# Reading a minibinder's interface with the lectin mosGCTL-7-like

The starting design is an 82-residue minibinder that lays a β-sheet against the C-type lectin mosGCTL-7-like from Panulirus ornatus.

Target sequence: MSLTSLLLLAGAVISVAGQHNQTSRTNVGLTCDPPFYEVGGRCLLIDFDDFSTWEGMRAFCQSLGGDLVKIDSGDLFSAIVRYLHDNARPDFYYWIGATDAGHEGSWVWPDGSAVQMGTPFWANFGCDNDQKPSGSDTENCAILDPYLHLYFVDTTCEYDKGFAICEK

Starting binder: MREELSEEDLAEFKADVLDDLDEARERYKDPRKKYEFKSSSGNYRFRPIHIEEDALLFRLFKGDNKFYLYYVKGEEPKVYYR

A model of the two together, with the target as the first chain:
């Protein structure tokens, strides 16, 4: 009589609970791999000591094992803006991961996912209802613009005074 | 080839800046300031990047060389070169 066979099958089903093994990210907040730290539920590194072009700042983030940030929710965007005001320099330009350099008008994050267009992230300003991105085929990288309340603006990827928000 | 933070300078930084974590958090809390640390080998500047209850992350500068220094209370500091 093999009672162990039935218990082993039940045990095997229970051991699927090994899905709990997201252990490195299951404390009260996220546990981030240094030098990254928690902002808005994500692991970010906000740099305002190094500036370069979009490619230069992407390379900076990648050298630390990350990439330029994917700002894919209003909650994250709000948390980043608040963090910049409270703990960093809200008066600086910050590169983010969005680009349409691979296919004009098709804005993607570093992971290839589509960028949400229009409000609430992209700047819209002035009496002319100037909605970003502009549609220019020479302005293919997204930056947080401190003069437009840190909303997204498209600009030339060759602008060399942008800092970085890295994500890992 | 970037210059690494020497073991001697790290030990001096730990002894001078990180001796008491609570004191360090209060003394070096302004993210807009670059503080000065003088080691036997030269001068460093540093600023807070992120402050947690039991941990500090600093950006360190010596000339053109830049480092991240992460310290958890009761542990040895860790250095990241970028």
């Amino acid at each position: 009589m093999s009672l162990t066979s039935l218990l082993l099958l039940a045990g095997a089903v229970i051991s699927v609970a090994g899905q709990h093994n997201q252990t490195s990210r299951t404390n009260v907040g996220l546990t981030c791999d240094p030098p990254f730290y928690e902002v808005g539920g994500r692991c970010l590194l906000i740099d305002f000591d190094d500036f370069s072009t979009w490619e230069g700042m992407r390379a900076f983030c990648q050298s630390l094992g990350g990439d330029l940030v994917k700002i894919d929710s209003g909650d994250l965007f709000s948390a980043i803006v608040r963090y910049l005001h409270d703990n960093a320099r809200p008066d600086f330009y910050y590169w983010i991961g969005a680009t349409d350099a691979g296919h004009e008008g098709s804005w993607v994050w570093p992971d290839g996912s589509a960028v949400q267009m229009g409000t609430p992230f992209w700047a819209n300003f002035g009496c002319d209802n100037d909605q970003k991105p502009s549609g220019s085929d020479t302005e293919n990288c997204a930056i947080l613009d401190p003069y437009l309340h840190l909303y997204f603006v498209d600009t030339t990827c060759e602008y060399d005074k942008g800092f970085a928000i890295c994500e890992k | 080839m970037r210059e690494e933070l020497s073991e001697e300078d790290l030990a001096e930084f730990k002894a001078d800046v990180l001796d008491d974590l609570d004191e360090a958090r209060e003394r070096y809390k302004d993210p807009r300031k670059k503080y000065e640390f003088k080691s036997s080998s030269g001068n460093y500047r540093f600023r807070p990047i992120h402050i947690e209850e039991d941990a500090l992350l600093f950006r360190l500068f010596k000339g053109d060389n830049k480092f991240y220094l992460y310290y958890v209370k009761g542990e040895e500091p860790k250095v990241y070169y970028r």

Binder R47, R59 and K66 form salt bridges with target D49 and D50. Binder L57, Y68, Y70 and Y80 cover a nonpolar patch around target P34 and P35, while binder H50 hydrogen-bonds to target Y83. All structures and binding outcomes here are computational estimates, and none has been measured. Each variant is compared with the baseline, the best design so far, and every substitution is in the binder.

## The sheet and its flanking loops

Q: What do K66->E in strand 4 and Y80->K in strand 5 do?

A: The predicted effect is negative. K66 bridges to target D50, whereas glutamate puts like charges together. K80 keeps target P35 but loses P34 and sits near the target's positive K168. Either repulsion could contribute.

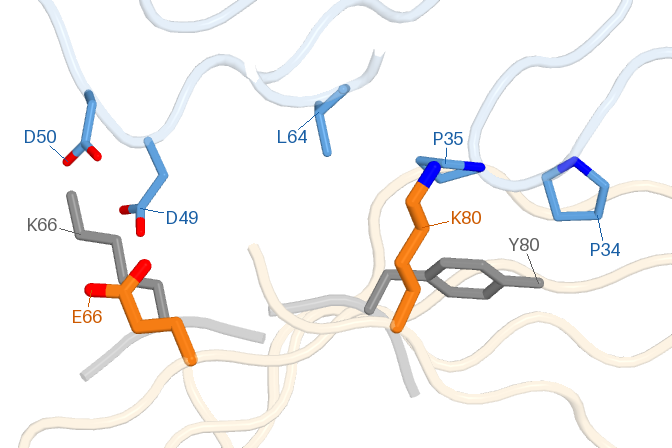
Y80->K and K66->E near target P34, P35, D49 and D50, with old side chains gray, new ones orange and target residues blue. The close-ups each come from a single predicted structure, whose polar contacts are dashed; the text goes by what most predictions agree on, which may be fewer bonds.

Q: How about I49->V in strand 2 with R82->K at the C-terminus?

A: The pair is predicted to be neutral, so the baseline stays. V49 leaves target Y37, and K82 gives up arginine's contacts with target F60, S63 and L64. New salt bridges, from binder R47 to target D47 and binder K66 to target D49, may compensate.

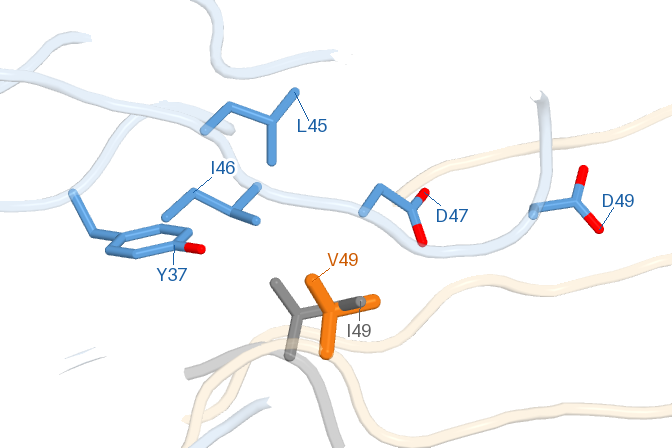
I49->V with target Y37, L45, I46 and D47.

Q: What follows from L57->Y in strand 3, K66->H and Y70->F in strand 4?

A: This variant is inferior by the score. Y57 keeps target Y37 but loses P35, while F70 still rests on target P34. Histidine, shorter than lysine and mostly uncharged, only grazes target D50, so the missing salt bridge is a plausible cost.

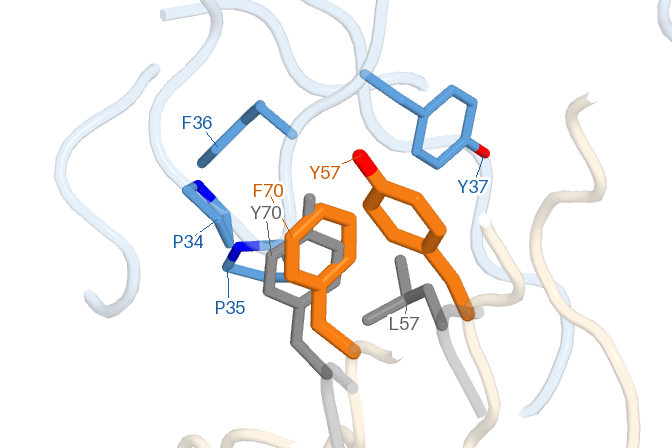
L57->Y and Y70->F with target P34, P35 and Y37.

Q: Suppose valine enters strands 2 and 3, as E52->V and F61->V?

A: The prediction is deleterious. Position 52 loses only a marginal touch on target Y37. F61 lies against target D49, which the smaller valine hardly reaches, and binder R47 also loses its bridge to that aspartate as the pose shifts.

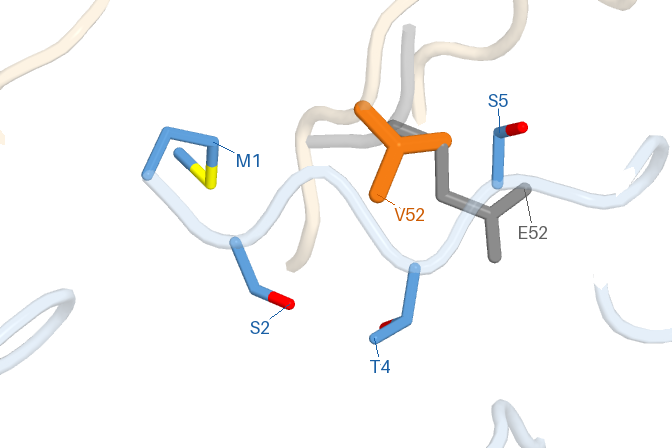
E52->V, with the old binder laid onto the new pose, near target M1, S2, T4 and S5.

Q: What about R32->K in a loop, together with I49->Y?

A: The score is essentially unchanged, and neither is kept. Position 32 moves from the like-charged target R89 to A88. Y49 trades target Y37 for packing and hydrogen bonds along target D47, F48 and D49. Contacts lost by binder R47 and R82 may offset these gains.

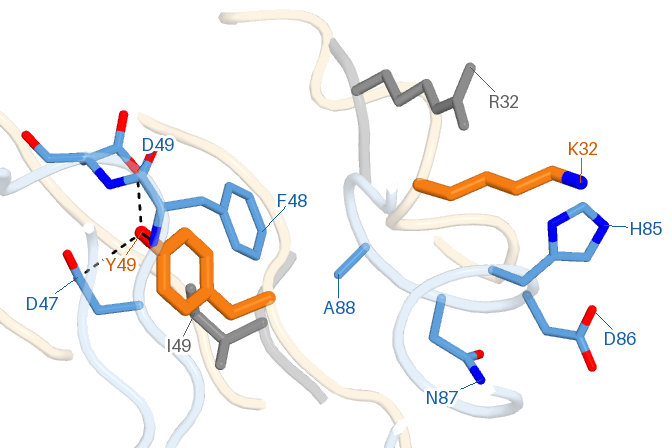
I49->Y and R32->K with target D47, F48, D49 and A88.

Q: And R32->Y with L57->K?

A: The predicted effect is strongly negative. No reliable pose emerges, so there are no new contacts to read. Lysine replaces a leucine that covers target P35 and Y37, and charge probably suits that surface poorly, though tyrosine near target R89 could also matter.

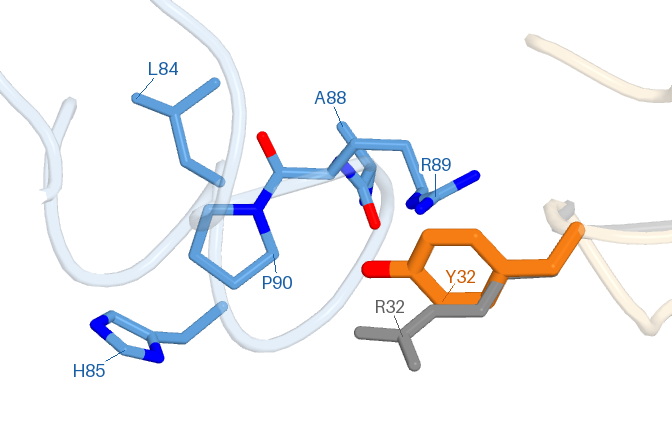
R32->Y, with the variant laid onto the baseline's pose, near target A88, R89 and P90.

Q: What comes of R47->P in strand 2 and F61->Y in strand 3?

A: They are predicted to be severely deleterious, and the binder's placement becomes uncertain. Proline cannot replace arginine's bridge to target D49, and it lacks the backbone NH that strands use for pairing. It is the likelier culprit, although the hydroxyl added at 61 is not tested alone.

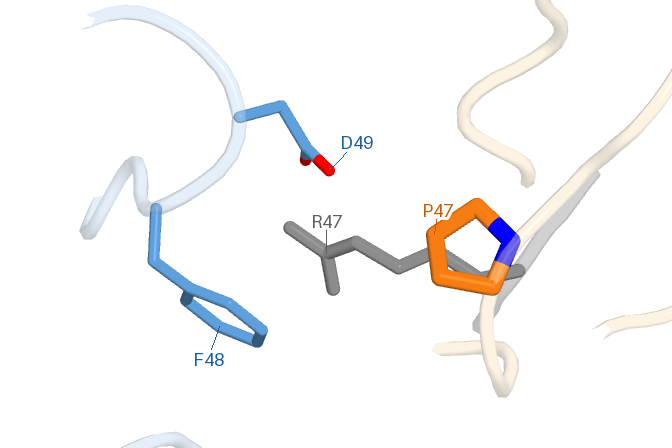
R47->P, with the variant laid onto the baseline's pose, beside target F48 and D49.

Q: How do F61->N, K66->Y and strand 4's Y68->L fare?

A: By the score, the trio is inferior. N61 scarcely meets target D49, and Y66 exchanges the D50 salt bridge for packing on target F60. L68 keeps target P35 but swaps L45 and F60 for L64. The new packing apparently does not repay the losses.

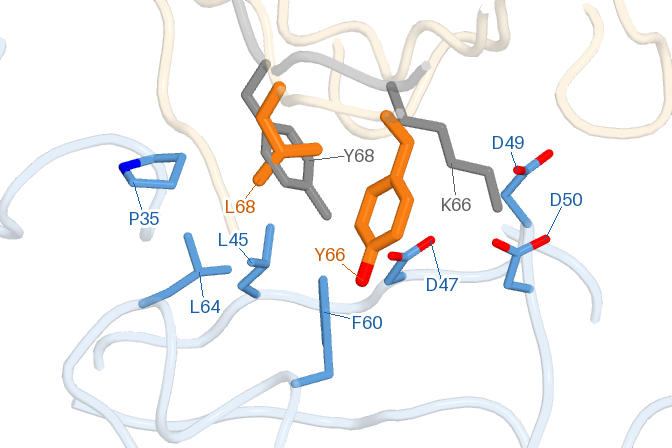
Y68->L and K66->Y with target P35, L45, D50, F60 and L64.

Q: What happens with R47->K and Y68->F?

A: The predicted effect is neutral, and the baseline stands. K47 still bridges to target D49, and F68 still covers target P35 and L45. Preserving a positive charge and a six-membered ring seems sufficient here.

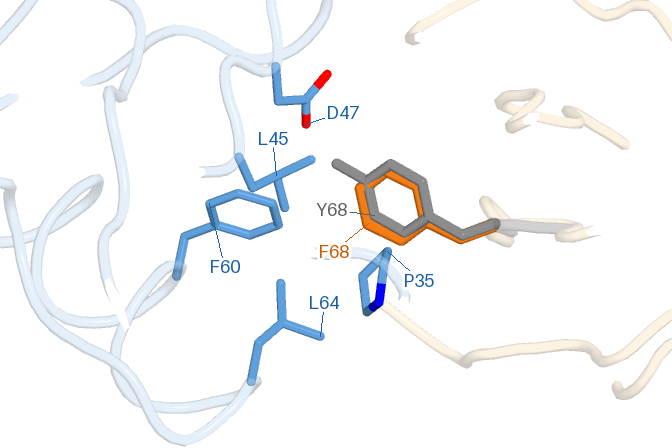
Y68->F with target P35, L45, D47 and F60.

## The helices and the margins of the sheet

Q: What do D16->A in helix 1 and P48->L in strand 2 bring?

A: The pair is predicted to be beneficial and becomes the baseline. Neither position holds a steady target contact, before or after. The pose shifts, with binder K34 gaining a bridge to target D49 and binder I49 leaving target Y37. Alanine favors helices and leucine fits strands better than proline, so the gain may come through the fold.

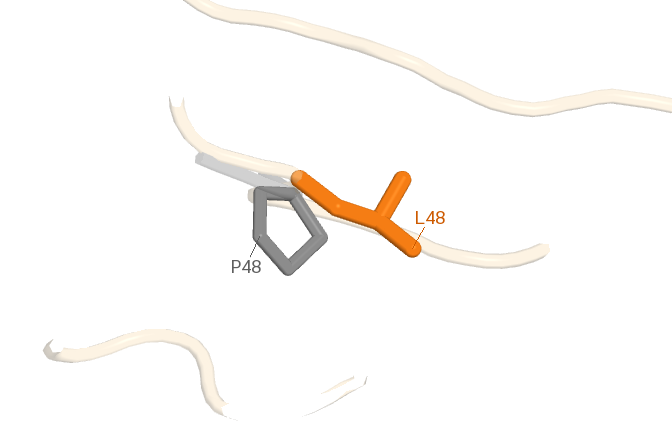
P48->L, with no target residue close enough to be drawn.

Q: What of E53->M in a loop, with L57->F?

A: This variant is far inferior by the score. Position 53 stays clear of the target, and F57 covers target P35 and Y37 as leucine does. The binder shifts and loses K34's new bridge. The ring's bulk may be responsible, but the contacts do not explain so large a drop.

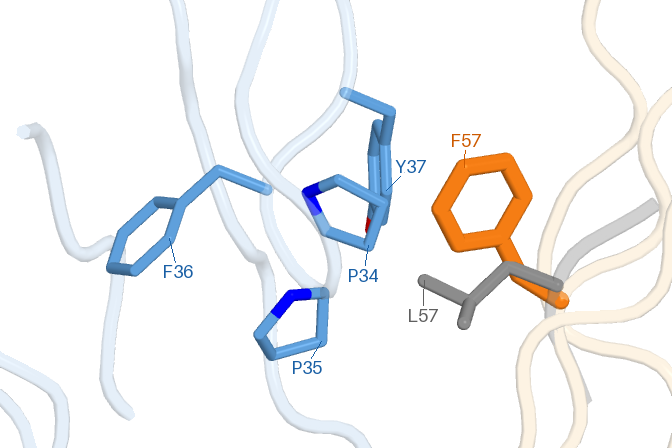
L57->F, with the old binder laid onto the new pose, beside target P35 and Y37.

Q: Where do R47->W, E52->M and R82->Y lead?

A: To a strongly negative predicted effect. W47 keeps target F48 but cannot form the salt bridge with D49. Y82 retains only target F60, losing S63 and L64, while M52 remains marginal. Binder R59 and K66 gain bridges to target D49, apparently without making up the difference.

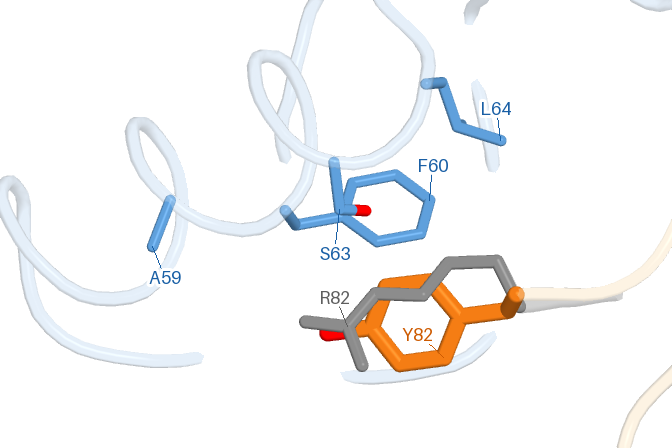
R82->Y with target F60, S63 and L64.

Q: How does the design respond to L21->F in helix 2 and N65->R in strand 4?

A: The variant is superior by the score, and both substitutions carry forward. Neither position makes a steady target contact in either form. The pose shifts, but the contacts offer no explanation for the gain.

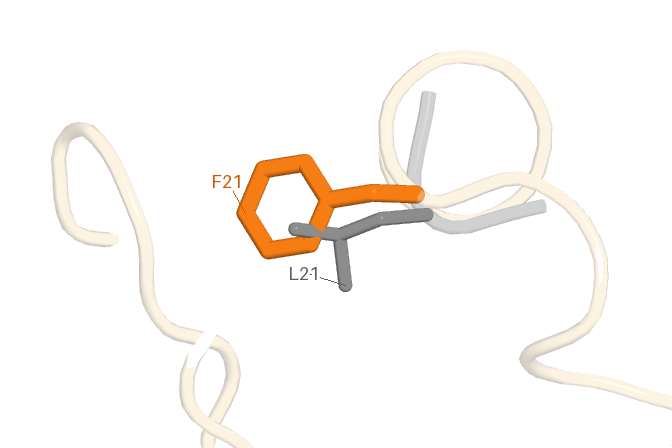
L21->F, with no target residue near enough to appear.

Q: What about Y28->F in helix 2, K34->L in a loop, and R82->L?

A: The predicted effect is positive, making this the new baseline. F28 stays off the target, and L34 gives up the bridge to target D49. Position 82 moves from target S63 and L64 to F60 and L64, a nonpolar pair that should suit leucine. Binder R59 also gains a bridge to target D47, so the credit cannot go to any single substitution.

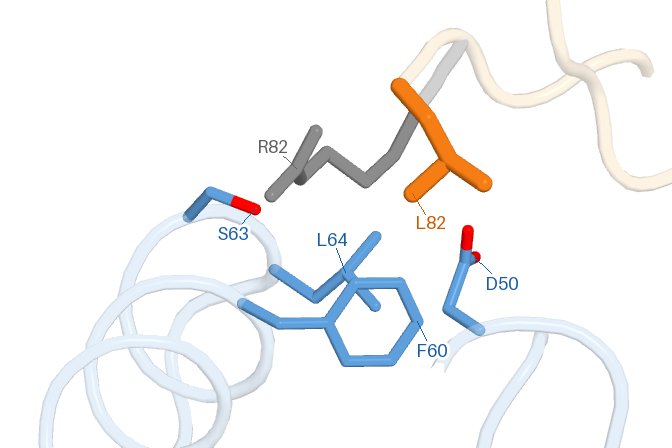
R82->L with target F60, S63 and L64.

## The loop at P31 and the sheet face

Q: What results from P31->D with strand 2's H50->Q?

A: The pair is predicted to be highly deleterious. P31 nestles against target F48, N87 and A88, and aspartate loses them all. Q50 preserves histidine's packing on target Y37 and Y83 and its hydrogen bond to Y83, so suspicion falls mainly on the loss of proline.

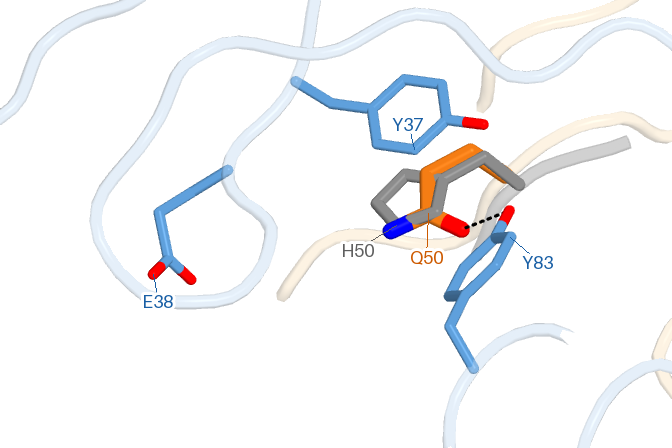
H50->Q with target Y37, E38 and Y83.

Q: And R47->Y with Y80->F?

A: By the score, this is much inferior. Y47 hydrogen-bonds to target D47 and the D49 backbone but has no charge for a salt bridge. F80 keeps target P34 and P35. In the shifted pose, binder P31 loses its packing, which may add to the cost.

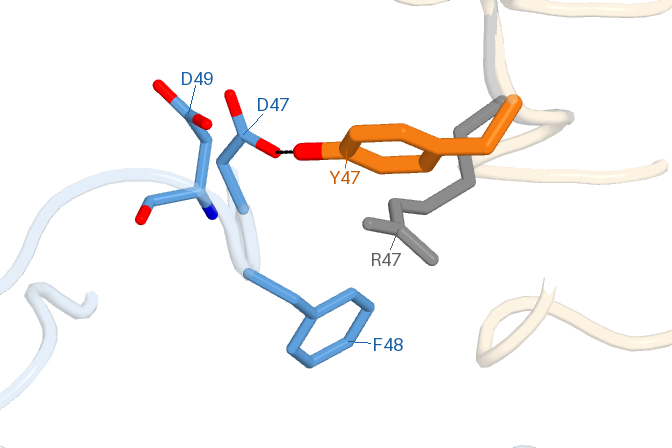
R47->Y, with the old binder laid onto the new pose, beside target D47, F48 and D49.

Q: What do P31->Q, Y68->W and Y80->F do together?

A: Their predicted effect is sharply negative. Q31 holds only target N87. W68 keeps target P35 and L45 but loses L64 and the hydrogen bond that tyrosine now makes to target D47. F80 slips off target P35. Any of these could contribute.

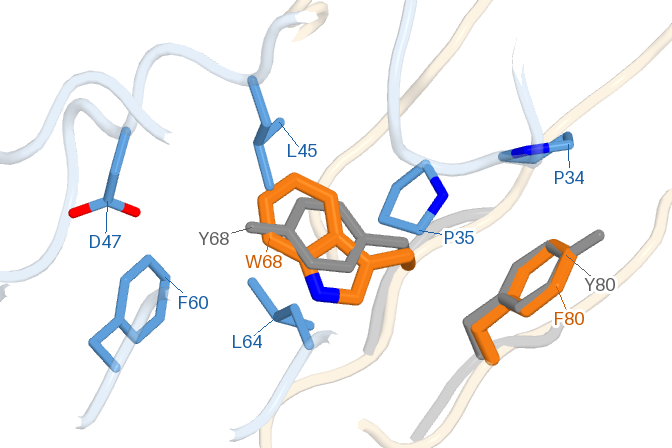
Y68->W and Y80->F, with the old binder laid onto the new pose, near target P34, P35, L45 and D47.

## What the target asks of a binder

The best design carries D16->A, L21->F, Y28->F, K34->L, P48->L, N65->R and R82->L. It is far superior to the start by the score, and its interface is predicted with confidence.

Final binder: MREELSEEDLAEFKAAVLDDFDEARERFKDPRKLYEFKSSSGNYRFRLIHIEEDALLFRLFKGDRKFYLYYVKGEEPKVYYL

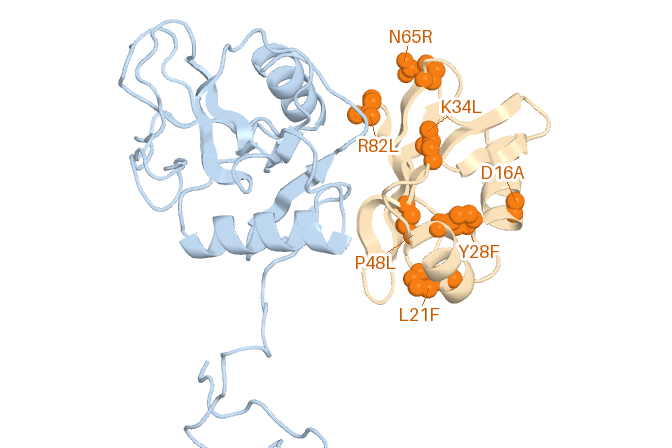
The final complex, with the target pale blue, the binder pale orange and side chains that differ from the start as orange spheres.

The predictions favor positive side chains at binder positions 47, 59 and 66, facing target D47, D49 and D50, with binder F61 packed alongside. Lysine appears acceptable at 47, but every variant that removes the positive charge at 47 or 66 fares worse.

Around target P34, P35, Y37 and L45, they favor binder L57, Y68, Y70 and Y80, with phenylalanine tolerated at 68. They also favor proline at 31 against target F48, N87 and A88, a hydrogen-bonding side chain at 50 for target Y83, and leucine at 82 against target F60 and L64. Binder positions 32 and 49 look more permissive.

Best avoided are charge on the nonpolar patch, larger rings at 57 or 68, and polar replacements for P31, although substitutions made in groups leave each individual effect an inference. Of the retained substitutions only L82 steadily touches the target, so the predictions favor preserving the central contacts while adjusting the scaffold around them.